Engineering an antibody Fv against bacterial thioredoxin

This site on bacterial thioredoxin poses a problem of mixed chemistry. Acidic side chains cluster on a helix and a strand, while arginines, histidines and a few nonpolar residues make up much of the remaining surface. A binder that covers charged and polar groups must compensate them for the water they lose. All structures and binding outcomes described here are computed predictions, and none comes from an assay.

Target sequence: MSIRATETGFNPEYSEDAPSFEDVSDQKGITIIEFGAPWCGHCQAAEPAVKAVLEAKSFPHTKVYDGKGKPLGRAFKVKLWPTLILLQDGLEIDRIVRPIHEDEVEDLIAQASN

Starting Fv: VH: QVQLQESGPGLVKPSETLSLTCTVSGFSVKPAYWHWVRQAPGKGLEWLGVIYKKGRTKYNTPFTSRLTISVDTSKNQFSLKLSSVTAADTAVYYCAREDNNALDHWGQGTLVTVSS VL: EIVLTQSPDFQSVTPKEKVTITCRASQSVLGYLHWYQQKPDQSPKLLIKHADELESGIPSRFSGSGSGTDFTLTINSLEAEDAATYYCQQTESRPDTFGQGTKLEIK

Co-folded model of the target and the binder:
């Protein structure tokens, strides 16, 4: 039914209950995956812009509490928090790292309407 | 090595359009954010605007009605047009690349003088 | 719009001295404050990003600190080549803004 750590539109909380890479790869349609941590300053700085843009949309937003050795972040080669990744049918189209402006998030998701 | 070079007319008449091009080498223009910044003679730096990967722009408030930033991916260039110029628009114009929120590469700058 | 106020506007300095330049924001910019060096007739050069992250290729005598509204650029043991104008920039909020600049000259 739904992928773990996922909410439609804007997901307010990072979850340790991450989906597997296989689960993500099987997702159909447009999805947004975000990697970060609730105590991360850049993640906190990004949240207003991400919320403002995504809450107006109906995309699944999977919000993963990432860390050293955690498999999903390693599968996507995440190096900095937050990282937002746009997926189409489970395949990465593009990503942004440490966004702080709505313009950046809008620029990322505009590729989904292509 | 990433290099940026501004080009365009050095003299523009009042009320006309200032038009500049930034040619990027050593890096693709398509995957990055590109900025224009200017500096009036003897003055500080003034941010003009940015263009994002898919063409969304954001301009500094005084310029929203006069400024256009665009990208030509086929020429690996981005450009600035500033309409209805006055003497107050005389400045050195810089193009710059953003890396992690900061401007890590700048062109050498080009002086544009607005004079009749 | 966020106003950045640098201090001092101008300082005449002796080589090997420690130099401190401050930048104060009119509201919090968190850690999204960057420092640039501009020598006469040259383009600006990024020194420090995100308040305290030294850019690759910049001498270790440069350092930055601060968060929120109060930021400092420090040059520990000034070199003659450091004579320049220094600018802070905030990118927390569009439009981006720069401080008015601090000019360092060698005595």
């Amino acid at each position: 039914m739904s992928i773990r750590a996922t909410e439609t539109g804007f997901n307010p909380e990072y979850s340790e209950d991450a989906p597997s890479f296989e689960d993500v790869s099987d997702q159909k349609g447009i999805t947004i995956i975000e990697f970060g941590a609730p105590w991360c300053g850049h993640c906190q700085a990004a949240e207003p812009a991400v919320k403002a843009v995504l809450e107006a949309k109906s995309f699944p937003h999977t919000k993963v509490y990432d860390g050293k050795g955690k498999p999903l972040g390693r599968a996507f080669k995440v190096k900095l928090w937050p990282t937002l990744i746009l997926l189409q049918d489970g395949l990465e189209i593009d990503r942004i790292v440490r966004p702080i402006h709505e313009d950046e998030v809008e620029d990322l998701i505009a590729q989904a309407s292509n | 090595q990433v290099q940026l070079q501004e080009s365009g007319p050095g003299l523009v008449k009042p009320s006309e359009t200032l038009s500049l091009t930034c040619t990027v080498s050593g890096f693709s223009v398509k995957p990055a954010y590109w900025h224009w910044v200017r500096q009036a003679p003897g003055k500080g730096l003034e941010w003009l605007g940015v263009i994002y990967k898919k063409g969304r722009t954001k301009y500094n408030t005084p310029f929203t009605s006069r400024l256009t930033i665009s990208v030509d991916t086929s020429k690996n260039q981005f450009s600035l047009k500033l309409s209805s110029v006055t003497a107050a628009d005389t400045a050195v114009y810089y193009c710059a690349r953003e890396d992690n929120n900061a401007l890590d590469h700048w062109g050498q700058g080009t002086l544009v003088t607005v004079s009749s | 719009e966020i106003v950045l106020t640098q201090s001092p506007d101008f300082q005449s300095v002796t080589p090997k001295e420690k130099v401190t330049i401050t930048c104060r924001a009119s509201q919090s910019v968190l850690g999204y404050l960057h420092w640039y060096q501009q020598k006469p007739d040259q383009s600006p050069k990024l020194l420090i990003k995100h308040a305290d992250e030294l850019e690759s290729g910049i001498p270790s005598r440069f350092s930055g600190s601060g968060s929120g509204t109060d930021f400092t650029l420090t040059i520990n043991s000034l070199e003659a080549e450091d004579a320049a104008t220094y600018y802070c920039q905030q990118t927390e909020s569009r439009p981006d803004t720069f401080g008015q600049g601090t000019k360092l000259e060698i005595k």

The prefixes H: and L: mark the antibody's heavy and light chains, each numbered sequentially. Residues without a prefix, such as the histidines H42 and H101, belong to the target. In the starting model, CDR-H2 lies against the acidic helix around D107, and the light chain meets H42, A45, I100 and H101. Each round makes one mutation in the best design so far, the incumbent, and is judged against it.

Round 1. H:K53Q is predicted to bring a large loss in affinity. This CDR-H2 lysine forms a salt bridge with D94 and a hydrogen bond to the backbone of R95, while its own backbone bonds to D107. Glutamine is shorter and uncharged, and the variant cannot be placed reliably on the target. Loss of the charge pair is a likely contributor. The starting design remains the incumbent.

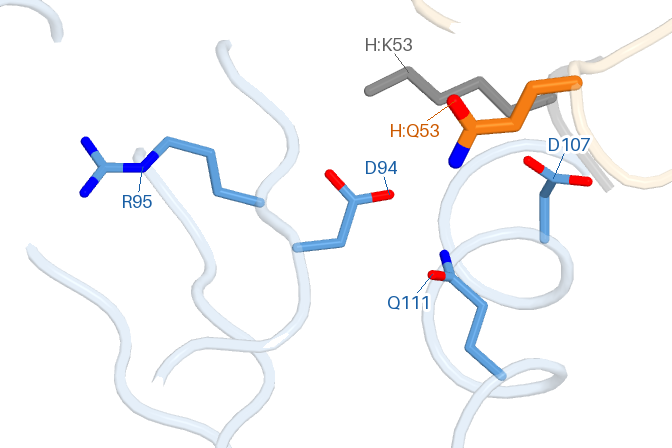
H:K53Q laid onto the earlier design's pose, with the old side chain gray, the new one orange, and target residues D94, R95, D107 and Q111 blue. The close-ups each come from a single predicted structure, whose polar contacts are dashed; the text follows the consensus of the predictions, so the two can differ.

Round 2. On this prediction, H:Y52F would make binding much weaker. The tyrosine, also in CDR-H2, rests against D103, E104 and D107, and with phenylalanine no dependable binding mode emerges. Only a hydroxyl is removed. Although no specific hydrogen bond accounts for its importance, that polar group may help the ring sit among carboxylates. Tyrosine stays.

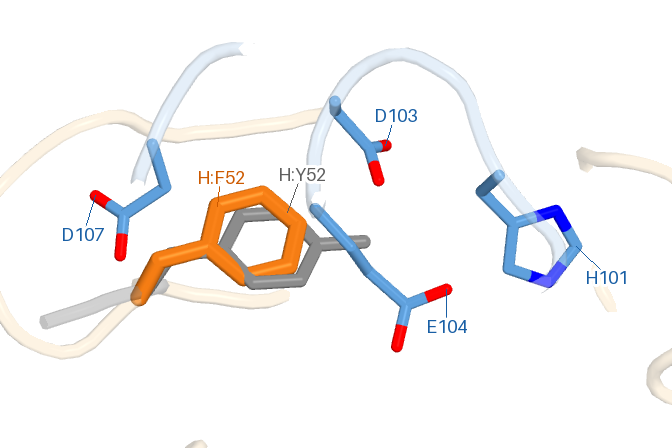
H:Y52F with target residues H101, D103, E104 and D107.

Round 3. H:N100D, within CDR-H3, is predicted to favor binding. The asparagine has no steady partner on the target, whereas aspartate forms a salt bridge with R98. Elsewhere, H:Y33 gains a hydrogen bond to E104. The benefit plausibly comes from adding a complementary charge with almost no change in shape. This variant becomes the incumbent.

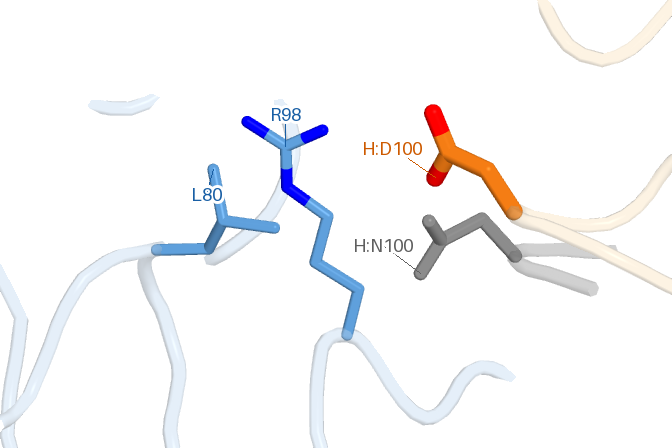
H:N100D with target residues L80 and R98.

Round 4. Our model suggests that H:G55A severely hinders recognition of the target. This CDR-H2 glycine only grazes D107, yet adding a methyl group leaves the complex without a well-defined arrangement. The loop may need a backbone conformation that glycine adopts easily, or there may be no room for a side chain. The mutation is dropped.

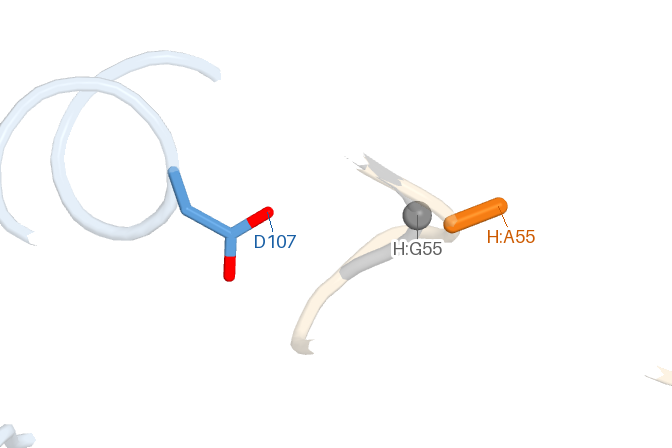
H:G55A laid onto the earlier design's pose, with target residue D107.

Round 5. The expected result of H:Y52E is a large drop in affinity. A carboxylate replaces the ring that lies against D103, E104 and D107, and the model finds no convincing fit. Repulsion is a reasonable inference, but neutral phenylalanine also fares badly, so the position appears to need both ring and hydroxyl. The incumbent stands.

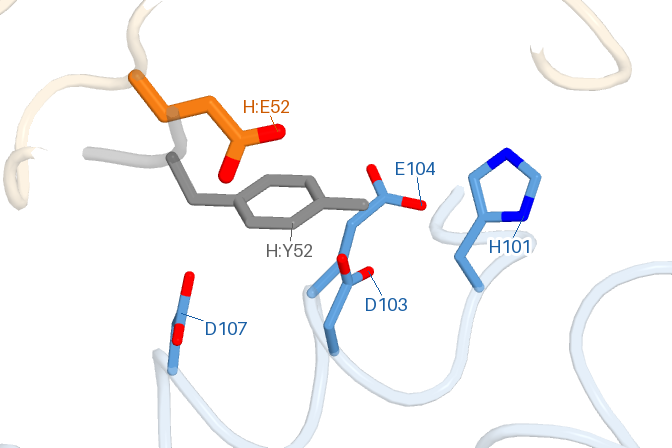
H:Y52E with target residues H101, D103, E104 and D107.

Round 6. As modelled, L:Y32L would make binding weaker. The CDR-L1 tyrosine hydrogen-bonds to H42 and lies against H42, A45 and I100. Leucine keeps only the I100 contact, presumably because it lacks the reach of the ring and its polar tip. A new contact between H:N101 and I100 does not make up the difference, and tyrosine is retained.

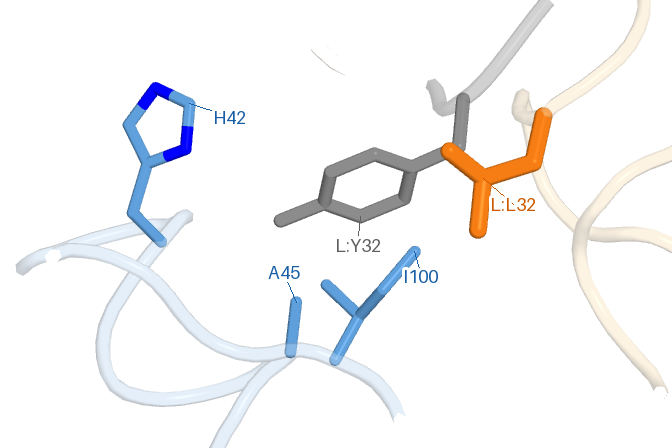
L:Y32L with target residues H42, A45 and I100.

Round 7. H:R56Y, within CDR-H2, is predicted to disfavor binding strongly. The arginine stretches across D103, E106 and D107, and its backbone hydrogen-bonds to D107. With tyrosine, the placement of the Fv becomes uncertain. A flexible, positive side chain probably suits this acidic surface in a way that a rigid, neutral ring cannot. Arginine stays.

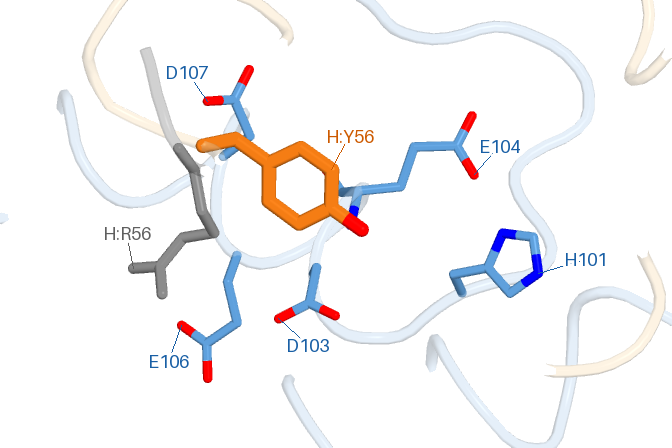
H:R56Y laid onto the earlier design's pose, with target residues H101, D103, E104, E106 and D107.

Round 8. The model suggests that H:G55I greatly impairs recognition. A bulky, branched residue replaces the glycine that brushes D107, and no reliable complex results. Since alanine has the same effect, the position seems to require glycine's small size or conformational freedom. The incumbent is unchanged.

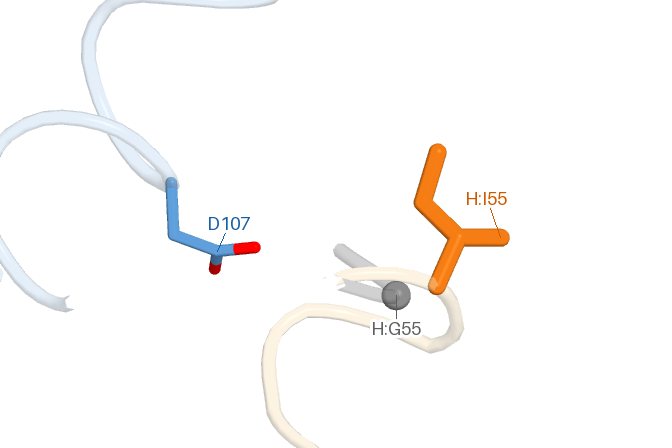
H:G55I laid onto the earlier design's pose, with target residue D107.

Round 9. The prediction for L:G31F is a large gain in affinity. This CDR-L1 glycine makes no lasting contact with the target, but phenylalanine settles against G41 and H42. Because G41 has no side chain, it likely leaves a patch of helix open for a flat ring to cover. The mutation joins H:N100D in the new incumbent.

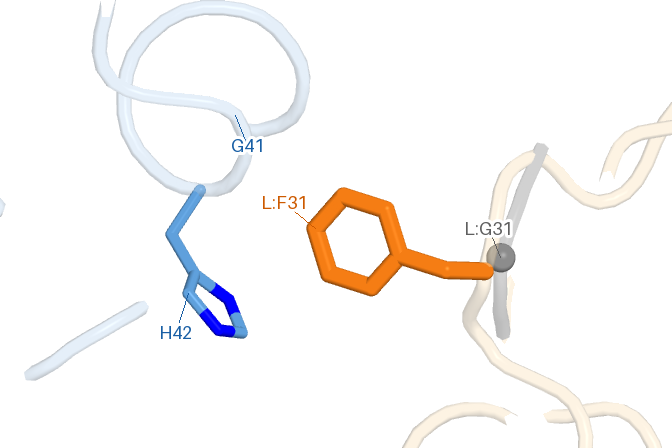
L:G31F with target residues G41 and H42.

Round 10. On this prediction, H:R56P would make binding far weaker. In the present incumbent, the arginine forms a salt bridge with D103 in addition to its packing along the acidic helix and its backbone bond to D107. The proline variant has no trustworthy position on the target. Like tyrosine, proline removes the charge, and it may also distort the loop. It is not kept.

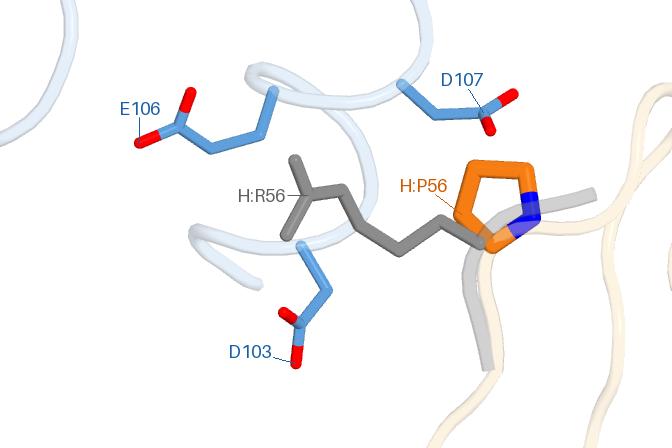
H:R56P laid onto the earlier design's pose, with target residues D103, E106 and D107.

Round 11. L:S93Q, within CDR-L3, has an essentially neutral influence on predicted binding. Serine makes only glancing contact with H101, and glutamine does the same. The longer side chain apparently finds no new partner, so the incumbent keeps serine.

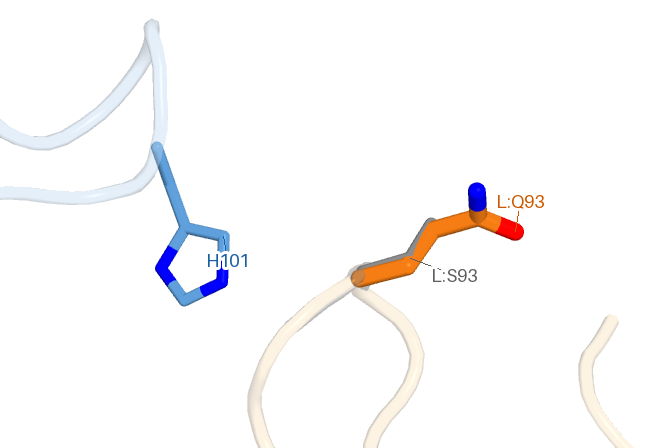
L:S93Q with target residue H101.

Round 12. Our model suggests that H:Y33D sharply hinders recognition. The CDR-H1 tyrosine lies against E104 and hydrogen-bonds to it, whereas aspartate puts a negative charge beside that carboxylate. Hydrogen bonds from the H:K53 backbone to D107 and from H:N101 to the R98 backbone also disappear. Lost packing and added repulsion seem to unsettle neighboring loops. Tyrosine is retained.

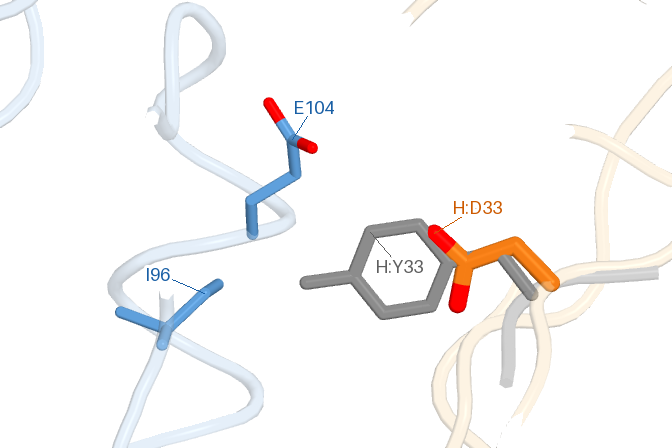
H:Y33D with target residues I96 and E104.

Round 13. The expected result of L:E92L is a gain in affinity. This CDR-L3 position hydrogen-bonds to H101 through its backbone both before and after, so the contacts do not explain the improvement. Removing a negative charge near a largely acidic site is one possible cause. The mutation is carried forward with H:N100D and L:G31F.

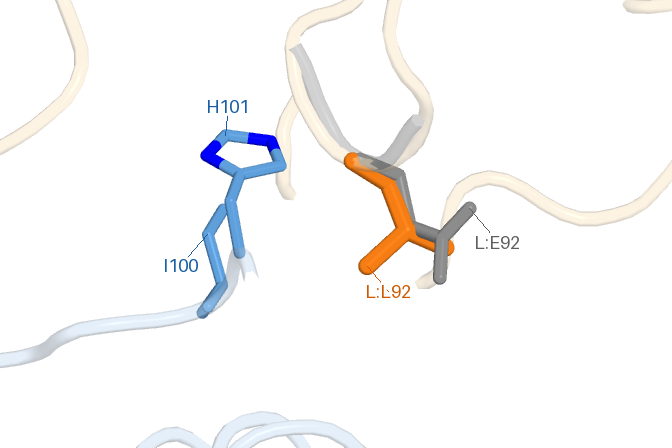
L:E92L with target residues I100 and H101.

Round 14. As computed, L:R94Y would make binding much weaker. The CDR-L3 arginine leans against H101, and with tyrosine the model cannot settle on a bound arrangement. That contact alone hardly explains so large an effect, though the arginine's charge or flexibility may matter. The mutation is discarded.

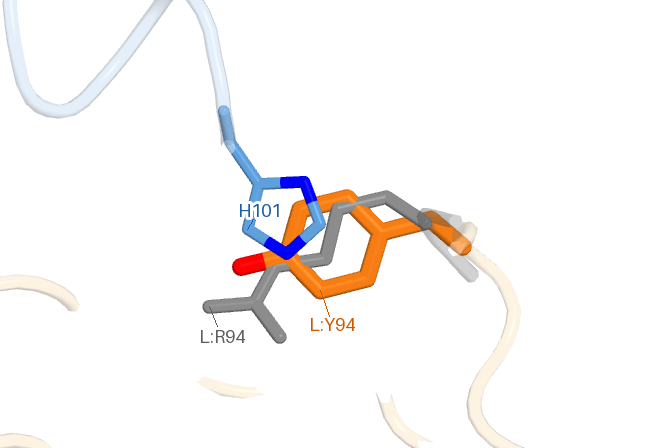
L:R94Y with target residue H101.

Round 15. H:K53I, within CDR-H2, is predicted to disfavor binding. Isoleucine preserves the backbone bond to D107 but loses the salt bridge with D94 and the hydrogen bond to the R95 backbone. H:R56 gains a salt bridge with E106, which does not compensate. Together with the glutamine result, this points to a need for lysine's long, charged side chain. The incumbent stands.

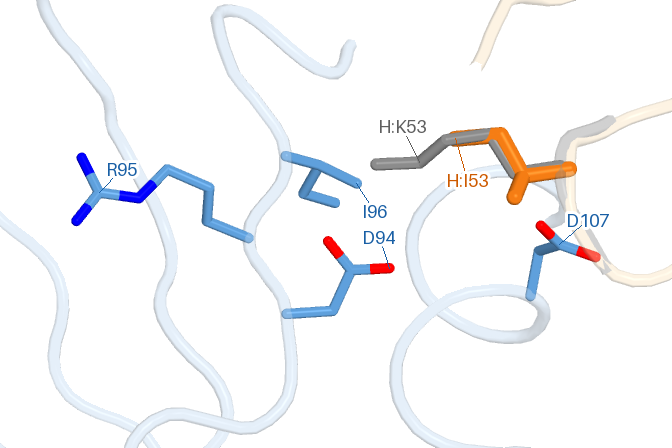
H:K53I with target residues D94, R95, I96 and D107.

Round 16. Our model suggests that L:L30M leaves recognition about the same. At this CDR-L1 position, leucine and methionine both rest on A45, whose small methyl group seems equally well served by either nonpolar side chain. Leucine stays.

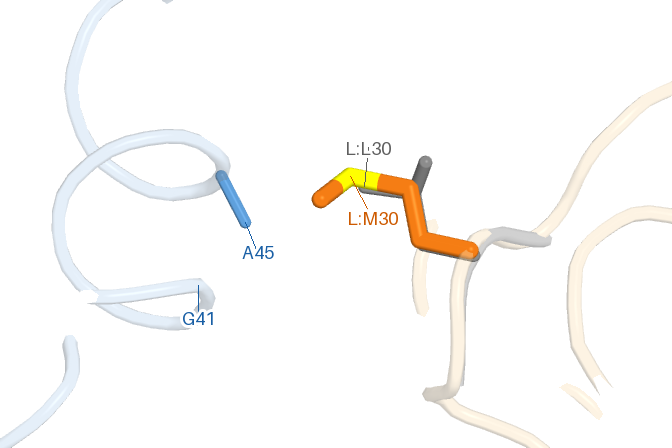
L:L30M with target residues G41 and A45.

Round 17. The prediction for H:K54S is no real difference in affinity. The CDR-H2 lysine lies along D107 and Q111 and bonds to D107 through its backbone. Serine gives up the packing, keeps the backbone bond and adds a side-chain hydrogen bond to D107. Meanwhile, H:Y33 loses its hydrogen bond to E104, and H:R56 loses its packing against D103 and its backbone bond to D107. The gains and losses may roughly cancel, and lysine is retained.

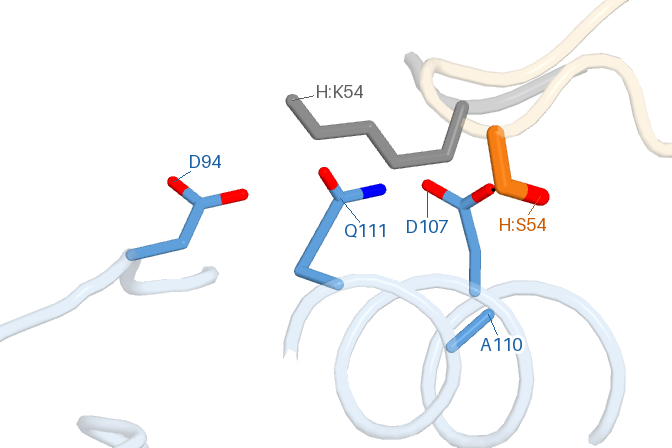
H:K54S with target residues D94, D107, A110 and Q111.

The best design overall is the incumbent from round 13, carrying H:N100D, L:G31F and L:E92L. It is predicted to bind far better than the starting Fv, and its interface is modelled with confidence.

Final Fv: VH: QVQLQESGPGLVKPSETLSLTCTVSGFSVKPAYWHWVRQAPGKGLEWLGVIYKKGRTKYNTPFTSRLTISVDTSKNQFSLKLSSVTAADTAVYYCAREDDNALDHWGQGTLVTVSS VL: EIVLTQSPDFQSVTPKEKVTITCRASQSVLFYLHWYQQKPDQSPKLLIKHADELESGIPSRFSGSGSGTDFTLTINSLEAEDAATYYCQQTLSRPDTFGQGTKLEIK

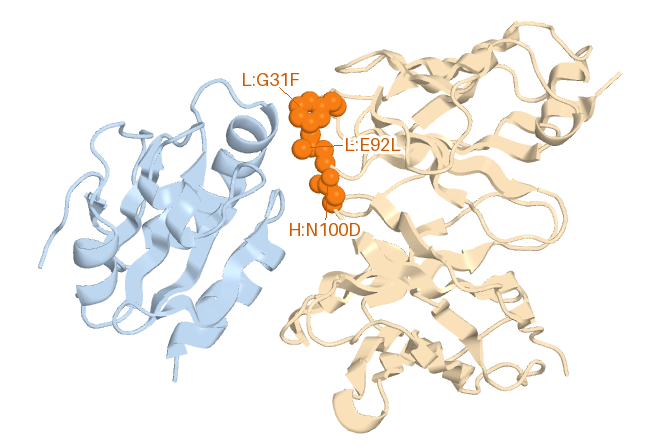
The whole final complex, with the target pale blue, the Fv pale orange, and the side chains introduced by H:N100D, L:G31F and L:E92L as orange spheres.

Against this target, the predictions favor a heavy chain that meets the acidic surface with positive charges and tyrosines: H:K53 at D94, H:R56 along D103, E106 and D107, and H:Y33 and H:Y52 around E104. They also favor glycine at H:55 and an aspartate at H:100, where R98 offers a partner. In the light chain, they favor aromatic rings at L:31 and L:32 around H42, leucine over glutamate at L:92, and arginine at L:94 beside H101. Positions L:30, L:93 and H:54 tolerate the substitutions tried, without benefit. The changes to avoid are placing carboxylates against the acidic helix, replacing the basic residues at H:53, H:56 or L:94, giving up the tyrosine at L:32 or even the hydroxyl at H:52, and adding a side chain at H:55.